# Side-chain swaps in a minibinder against colicin

The target was a colicin from Pseudomonadota: MKIPDWLLLALWRSMIGEVYSDIRAVAVSLSEERQLTIRYYLDREPTDFDWESLEVVATNLSAQIGTDKIAHVELECEFSDLPVGKLDFMDGVVYSRREYDMPQ

The starting minibinder was: NAYDPEEDPDVEHFVLQSGDYYLHMDMGRYGVLVYAVPVDEEVEGPEEVPEPARESVVFPEGASDEERRRIAEAVVERMFAYVRAEEERRRRQ

In silico complex, binder last:
């Protein structure tokens, strides 16, 4: 479903200072059951560091919102070498790295 | 007086998809720039986006991280309001 503006703002606040150059994009989806999925697309295979970073983002988000708004947060990390225009942003994007040297 | 993210050493770039618009955000040490573009349009940079679909603020000298975040949030909230008004105007056409 469409991501509401209040959630976009909360997601942005949760990611300030947490993004790093290996993250190509952060995509989100929100179900009618109020399950939020946050997905990192990385330019290399995920490591424990990437999962820990995403857990910090989820913790920052949970500190801002109540369970009546978001019932559960699912986290995903994956490597992709697809062109950025081919990435599945699900219901929306909340971060996208500038990629000047990417193949078309 | 205008904020130039290319002159800022610490810029983070965010993209927020708000309905039918992408809000591009450059936030750095010295300021924040936000501009809104329909998801089906391409722009090469913020110079192609006229006010009020683009807004920037230079942070006060010595501003704390908390104050910089509050200023940036205010710019983003104004841009959300702009985007909602634009979507309503387009529906009435």
């Amino acid at each position: 479903m469409k991501i509401p503006d209040w959630l976009l703002l909360a997601l942005w606040r949760s990611m300030i200072g947490e993004v790093y150059s290996d993250i190509r994009a952060v995509a989100v989806s929100l179900s009618e059951e109020r399950q939020l999925t946050i997905r990192y697309y990385l330019d290399r295979e995920p490591t424990d560091f990437d999962w820990e970073s995403l857990e910090v983002v989820a913790t920052n988000l949970s500190a801002q919102i109540g369970t009546d708004k978001i019932a559960h947060v699912e986290l995903e990390c994956e490597f992709s070498d697809l062109p950025v225009g081919k990435l599945d942003f699900m219901d929306g994007v909340v971060y996208s790295r500038r990629e000047y040297d990417m193949p078309q | 007086n205008a904020y130039d993210p290319e002159e800022d050493p610490d810029v983070e770039h965010f993209v927020l998809q708000s309905g039918d618009y992408y809000l591009h955000m450059d936030m750095g040490r010295y300021g924040v720039l936000v501009y809104a573009v329909p998801v089906d349009e391409e722009v090469e940079g913020p110079e192609e986006v006229p006010e009020p679909a683009r807004e920037s603020v230079v942070f006060p000298e010595g501003a704390s991280d908390e104050e910089r975040r509050r200023i940036a949030e205010a710019v983003v909230e104004r841009m959300f309001a702009y985007v909602r008004a634009e979507e309503e105007r387009r529906r009435r056409q």

Every structure and effect described here rests on a computer prediction of the interface, and none was measured.

## Round 1: phenylalanine 14 to methionine, methionine 25 to glutamate

Phe14, on the binder's first strand, lay against target Trp12, Met15, Val19 and Tyr95, while Met25, on the second strand, also touched Trp12. With both swapped, computed binding went down, and the starting design remained the current lead.

Met14 reached only Trp12, and although Glu25 hydrogen-bonded to that ring, binder Glu12 and Met27 lost their contacts. Losing the broad aromatic face or placing a charge in greasy surroundings could each explain the drop.

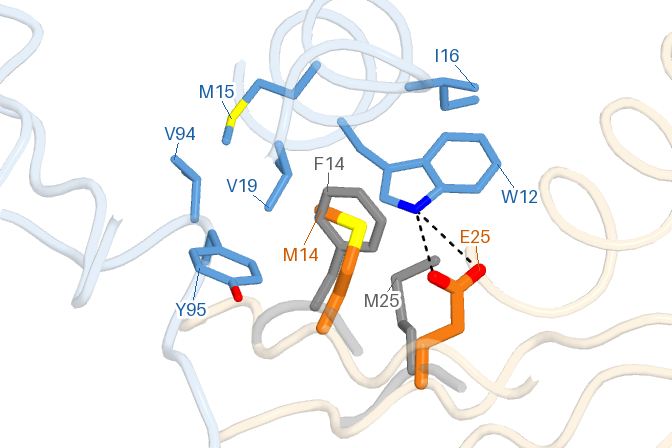
Phenylalanine 14 to methionine and methionine 25 to glutamate near Trp12, Met15 and Tyr95, with old side chains gray, new ones orange and target residues blue. The close-ups each come from a single predicted structure, whose polar contacts are dashed; the text follows the consensus of the predictions, so the two can differ.

## Round 2: leucine 16 to tyrosine

The binder's Leu16 rested on target Trp12 and Val94 from the first strand. Tyrosine lowered computed binding and was dropped.

It kept both neighbors, added target Leu8 and Ile3, and hydrogen-bonded to the Ile3 backbone. However, binder Gln17 came off target Gly92 and binder Met27 off Trp12, so the larger ring may have wedged the surrounding interface apart.

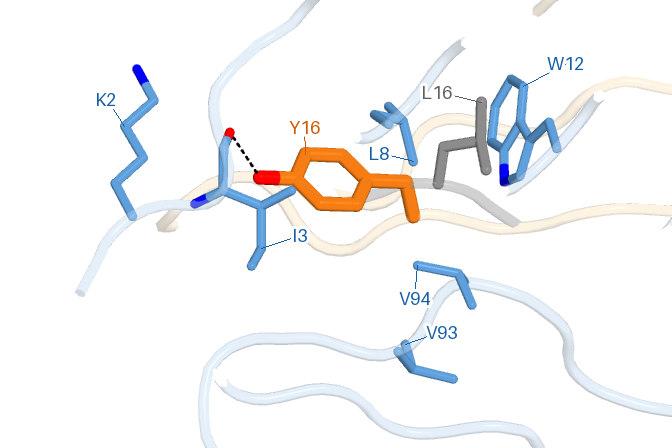
Leucine 16 to tyrosine among target Ile3, Leu8, Trp12 and Val94.

## Round 3: alanine 72 to glycine

Ala72, in the binder's helix, set its methyl group against target Trp12. Computed binding hardly moved with glycine, and alanine stayed. Gly72 only grazed the ring, suggesting that this small contact contributed little.

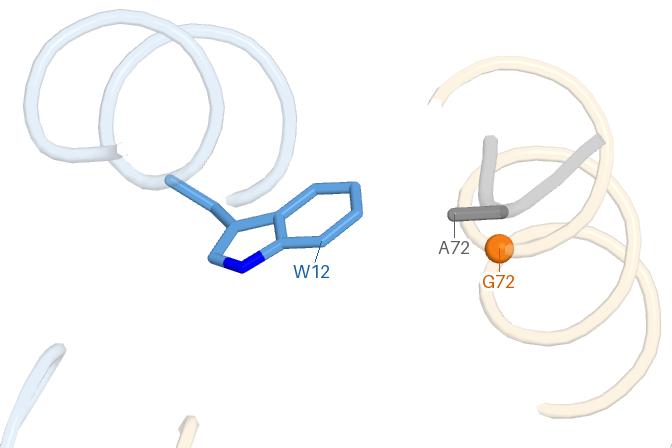
Alanine 72 to glycine beside target Trp12.

## Round 4: phenylalanine 14 to tyrosine

This swap added a hydroxyl to the binder ring lying among target Trp12, Met15, Val19 and Tyr95. Computed binding was essentially unchanged, so Phe14 was retained.

Tyrosine held all those partners but Met15, though binder Glu12 lost its hydrogen bond to the target's Gly17 backbone. An aromatic ring seemed to be the useful feature here.

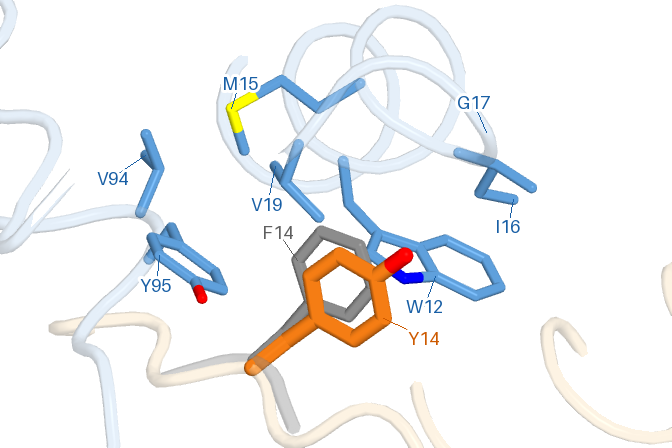
Phenylalanine 14 to tyrosine with target Trp12, Met15, Val19 and Tyr95.

## Round 5: methionine 25 to phenylalanine, glutamate 73 to tyrosine

Both binder residues touched target Trp12, and the helical Glu73 also formed a salt bridge with target Arg13. Computed binding fell, leaving the current lead in place.

Both new rings met Trp12, as did binder Val76, but Tyr73 lay against Arg13 without pairing with its charge. The missing salt bridge was a plausible cause, although crowding by Phe25 could not be excluded.

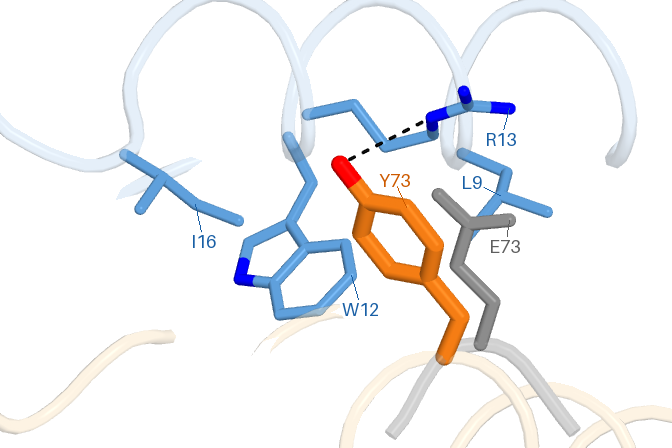
Glutamate 73 to tyrosine near target Trp12 and Arg13.

## Round 6: phenylalanine 14 to tyrosine, glycine 19 to serine, glutamate 73 to asparagine

Binder Phe14 and Glu73 both contacted target Trp12, with Glu73 also paired to Arg13, while Gly19, in a binder loop, just brushed target Lys2. Computed binding went down sharply, and none of the swaps was kept.

No reliable arrangement of the complex emerged, so contacts could not explain the fall. Since Tyr14 had been tolerated alone, suspicion fell on the lost charge, the lost flexibility of glycine, or the combination.

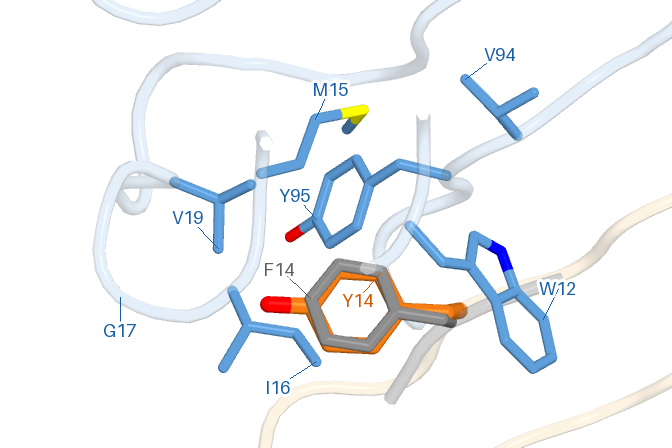
Phenylalanine 14 to tyrosine alongside target Trp12, Met15, Val19 and Tyr95.

## Round 7: glutamate 73 to arginine

Here the binder's salt-bridge partner for target Arg13 was swapped alone. Computed binding declined, and glutamate stayed.

Arg73 touched target Leu9, but neither it nor binder Met27 now met Trp12, and its positive charge sat close to Arg13. Attraction had probably become repulsion, consistent with the setbacks in both other rounds that removed this acid.

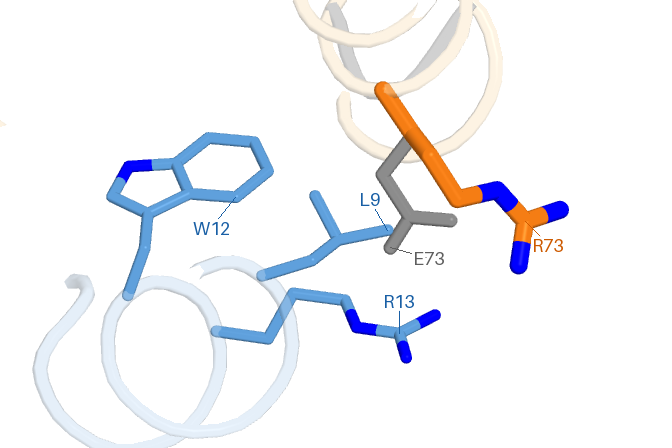
Glutamate 73 to arginine with target Leu9, Trp12 and Arg13.

## Round 8: arginine 69 to isoleucine

Arg69, a helical turn from binder Glu73, leaned on target Ile16. With isoleucine, computed binding went up, and this variant became the current lead.

Ile69 touched target Trp12 and Arg13 as well as Ile16. A compact hydrocarbon probably suited this largely nonpolar patch, and removing a positive charge near Arg13 may also have helped.

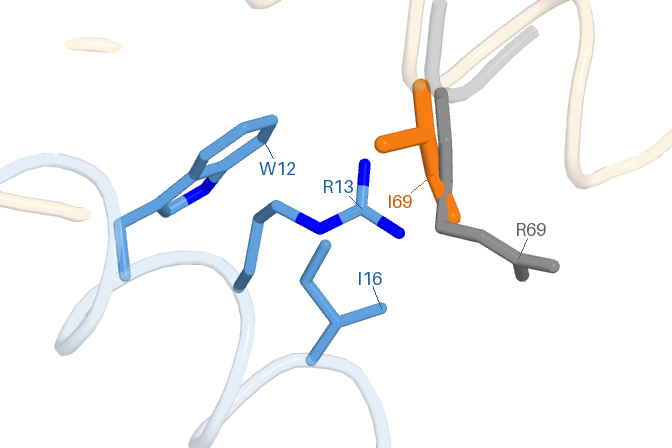
Arginine 69 to isoleucine beside target Trp12, Arg13 and Ile16.

## Round 9: valine 15 to serine, phenylalanine 80 to tyrosine

On the binder's first strand, Val15 made a backbone hydrogen bond with target Tyr95 and touched Ser96. In its helix, Phe80 covered target Asp5, Leu8 and Leu9. The pair of swaps sent computed binding far down and was discarded.

Ser15 kept only the backbone bond, and Tyr80 only the Asp5 contact. Added polarity apparently cost packing at both sites, though their shares could not be separated.

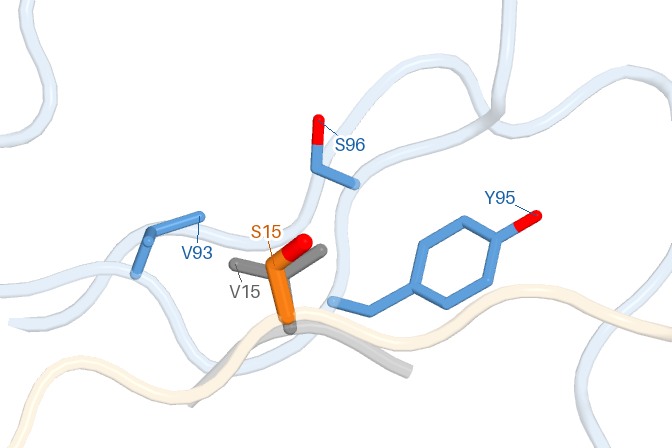
Valine 15 to serine along target Val93, Tyr95 and Ser96.

## Round 10: tyrosine 22 to phenylalanine, glutamate 77 to lysine

The binder's second strand placed Tyr22 against target Val93, and its helix placed Glu77 against target Leu9. Computed binding held about level, and the current lead stood.

Both contacts survived, although binder Ile69 and Glu73 no longer nestled against target Arg13. Neither the hydroxyl at 22 nor the acid at 77 appeared essential.

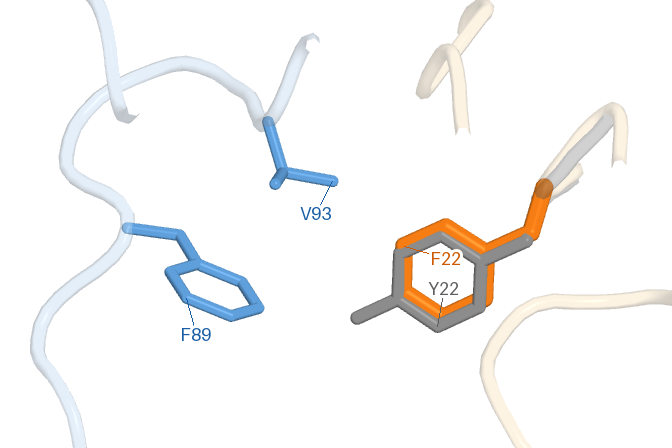
Tyrosine 22 to phenylalanine near target Phe89 and Val93.

## Round 11: methionine 27 to phenylalanine, valine 76 to isoleucine

Met27 reached target Trp12 from the binder's second strand, and Val76 met target Leu9 from the helix. Computed binding rose, and both swaps joined Ile69 in the current lead.

Each kept its old partner, while Phe27 added target Ile16 and Ile76 added Trp12. Together they probably filled space along the target helix, but neither was tested alone.

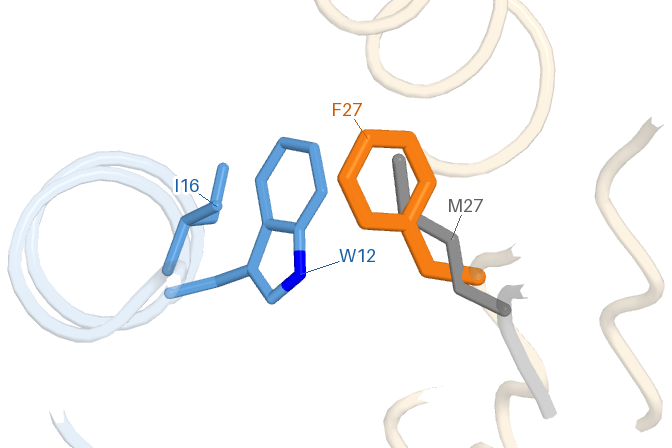
Methionine 27 to phenylalanine with target Trp12 and Ile16.

## Round 12: valine 15, glutamine 17 and isoleucine 69, each to tyrosine

Binder Val15 and Gln17 were paired, backbone to backbone, with target Tyr95 and Val93, while binder Ile69 touched target Trp12, Arg13 and Ile16. A steep drop in computed binding followed, and the tyrosines were rejected.

Both backbone hydrogen bonds vanished. Binder Tyr69 and Leu16 were also off Trp12, and binder Tyr22 was off Val93. The combined bulk likely pried the paired strands apart.

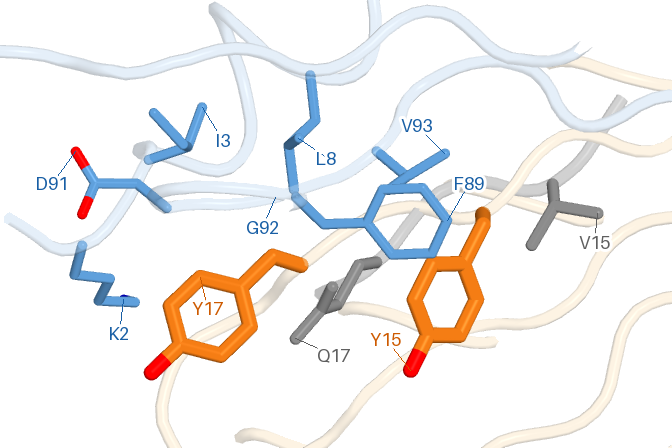
Valine 15 to tyrosine and glutamine 17 to tyrosine near target Asp91, Gly92 and Val93.

## Round 13: histidine 13 to asparagine

His13, on the binder's first strand, lay against target Arg98 and hydrogen-bonded to it. The swap left computed binding much as it was and was not carried forward.

Asn13 merely skimmed target Tyr95, and binder Asp26 lost its salt bridge to Arg98 too. Those polar links were evidently dispensable, perhaps because water could replace them.

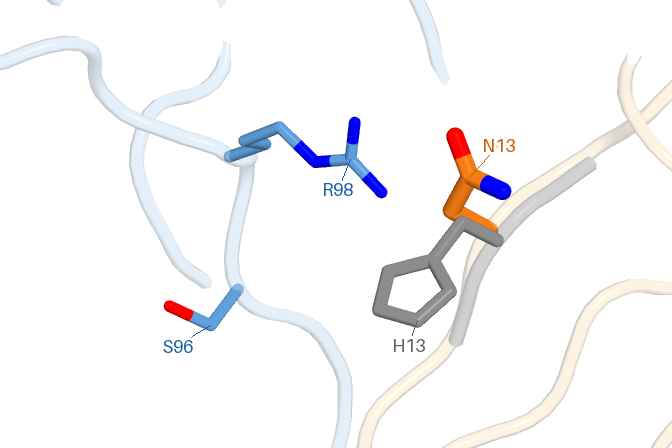
Histidine 13 to asparagine beside target Ser96 and Arg98.

## Round 14: leucine 16 to isoleucine, valine 43 to glutamate, glutamate 44 to lysine

Binder Leu16 touched target Trp12 and Val94, whereas Val43 and Glu44 sat in a binder loop with no lasting target contact. There was no appreciable change in computed binding, so the current lead was kept.

The binder's new Ile16 held Trp12 and traded Val94 for target Leu8, apparently an even exchange of nonpolar contacts.

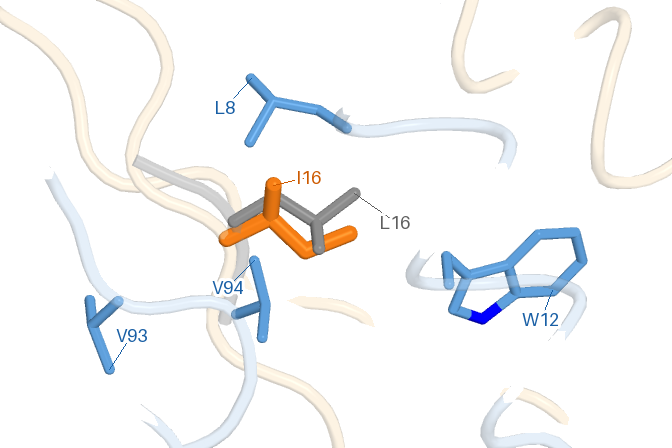
Leucine 16 to isoleucine among target Leu8, Trp12 and Val94.

## Round 15: glutamine 17 to histidine, serine 18 to glutamate, phenylalanine 80 to asparagine

In the binder, Gln17 paired with the target's Val93 backbone, its strand neighbor Ser18 hydrogen-bonded to target Asp5, and Phe80 lay over Asp5 and Leu8. Computed binding plunged, and all three swaps were set aside.

His17 preserved the pairing. Glu18 gained a salt bridge to target Lys2 but sat near the like-charged Asp5, which Asn80 scarcely reached. Other contacts with target Leu9 and Trp12 were lost as well. Charge repulsion and the missing ring were both likely contributors.

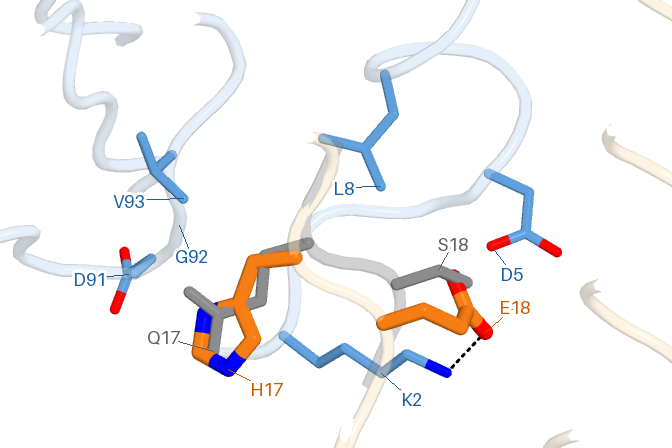
Glutamine 17 to histidine and serine 18 to glutamate with target Lys2, Asp5 and Val93.

## Round 16: leucine 16 to isoleucine, serine 18 to tyrosine, methionine 25 to valine

Binder Leu16 and Met25 both touched target Trp12, and binder Ser18 made its hydrogen bond to target Asp5. Computed binding went up, making this variant the current lead.

Tyr18 kept that bond while laying its ring against target Met1, Asp5 and Leu8. Binder Ile16 met Leu8 and Trp12, and Val25 stayed on Trp12. Elsewhere, binder Phe14 gained target Ile16, and binder Phe80 gained target Leu9. Tyr18 offered an attractive explanation, given that isoleucine at 16 had appeared in a neutral variant, but no round isolated it.

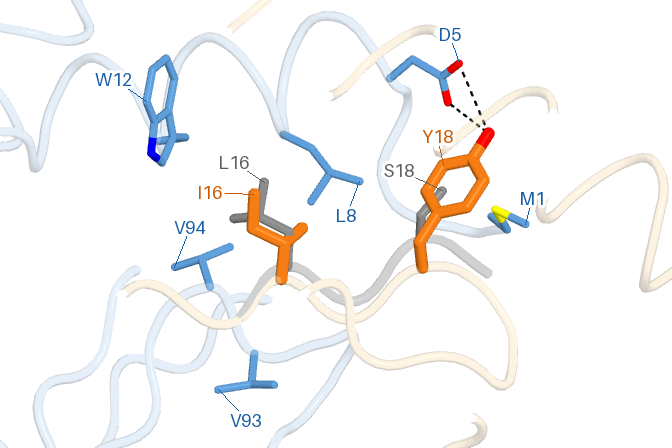
Leucine 16 to isoleucine and serine 18 to tyrosine near target Met1, Asp5, Leu8 and Trp12.

## What this target wants from a binder

The best design came from round 16 and carried Ile16, Tyr18, Val25, Phe27, Ile69 and Ile76. Its interface was confidently predicted, and its computed binding was far above that of the start.

Its sequence was: NAYDPEEDPDVEHFVIQYGDYYLHVDFGRYGVLVYAVPVDEEVEGPEEVPEPARESVVFPEGASDEERIRIAEAVIERMFAYVRAEEERRRRQ

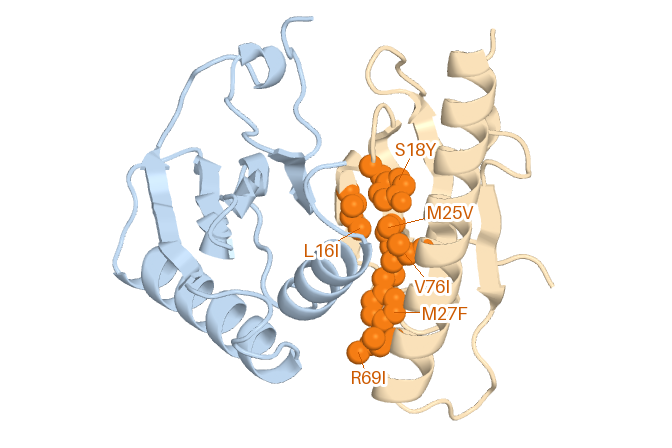
The final complex, with the target pale blue, the binder pale orange and side chains that differ from the start as orange spheres.

The predictions favored a fitted nonpolar surface around target Trp12 and nearby Leu8, Leu9 and Ile16. On the binder, that meant aromatic rings at 14, 27 and 80, and medium-sized hydrophobic side chains at 16, 25, 69 and 76. They also favored intact backbone pairing from binder 15 and 17 to target Tyr95 and Val93, an acid at 73 facing target Arg13, and a neutral hydrogen-bond donor at 18 facing target Asp5.

The clearest things to avoid were tyrosine at binder position 16 and arginine at 73, each of which lowered computed binding alone. Combined swaps argued, less directly, against bulky rings at both 15 and 17, acids at 18 or 25, and more polar side chains at 15 or 80.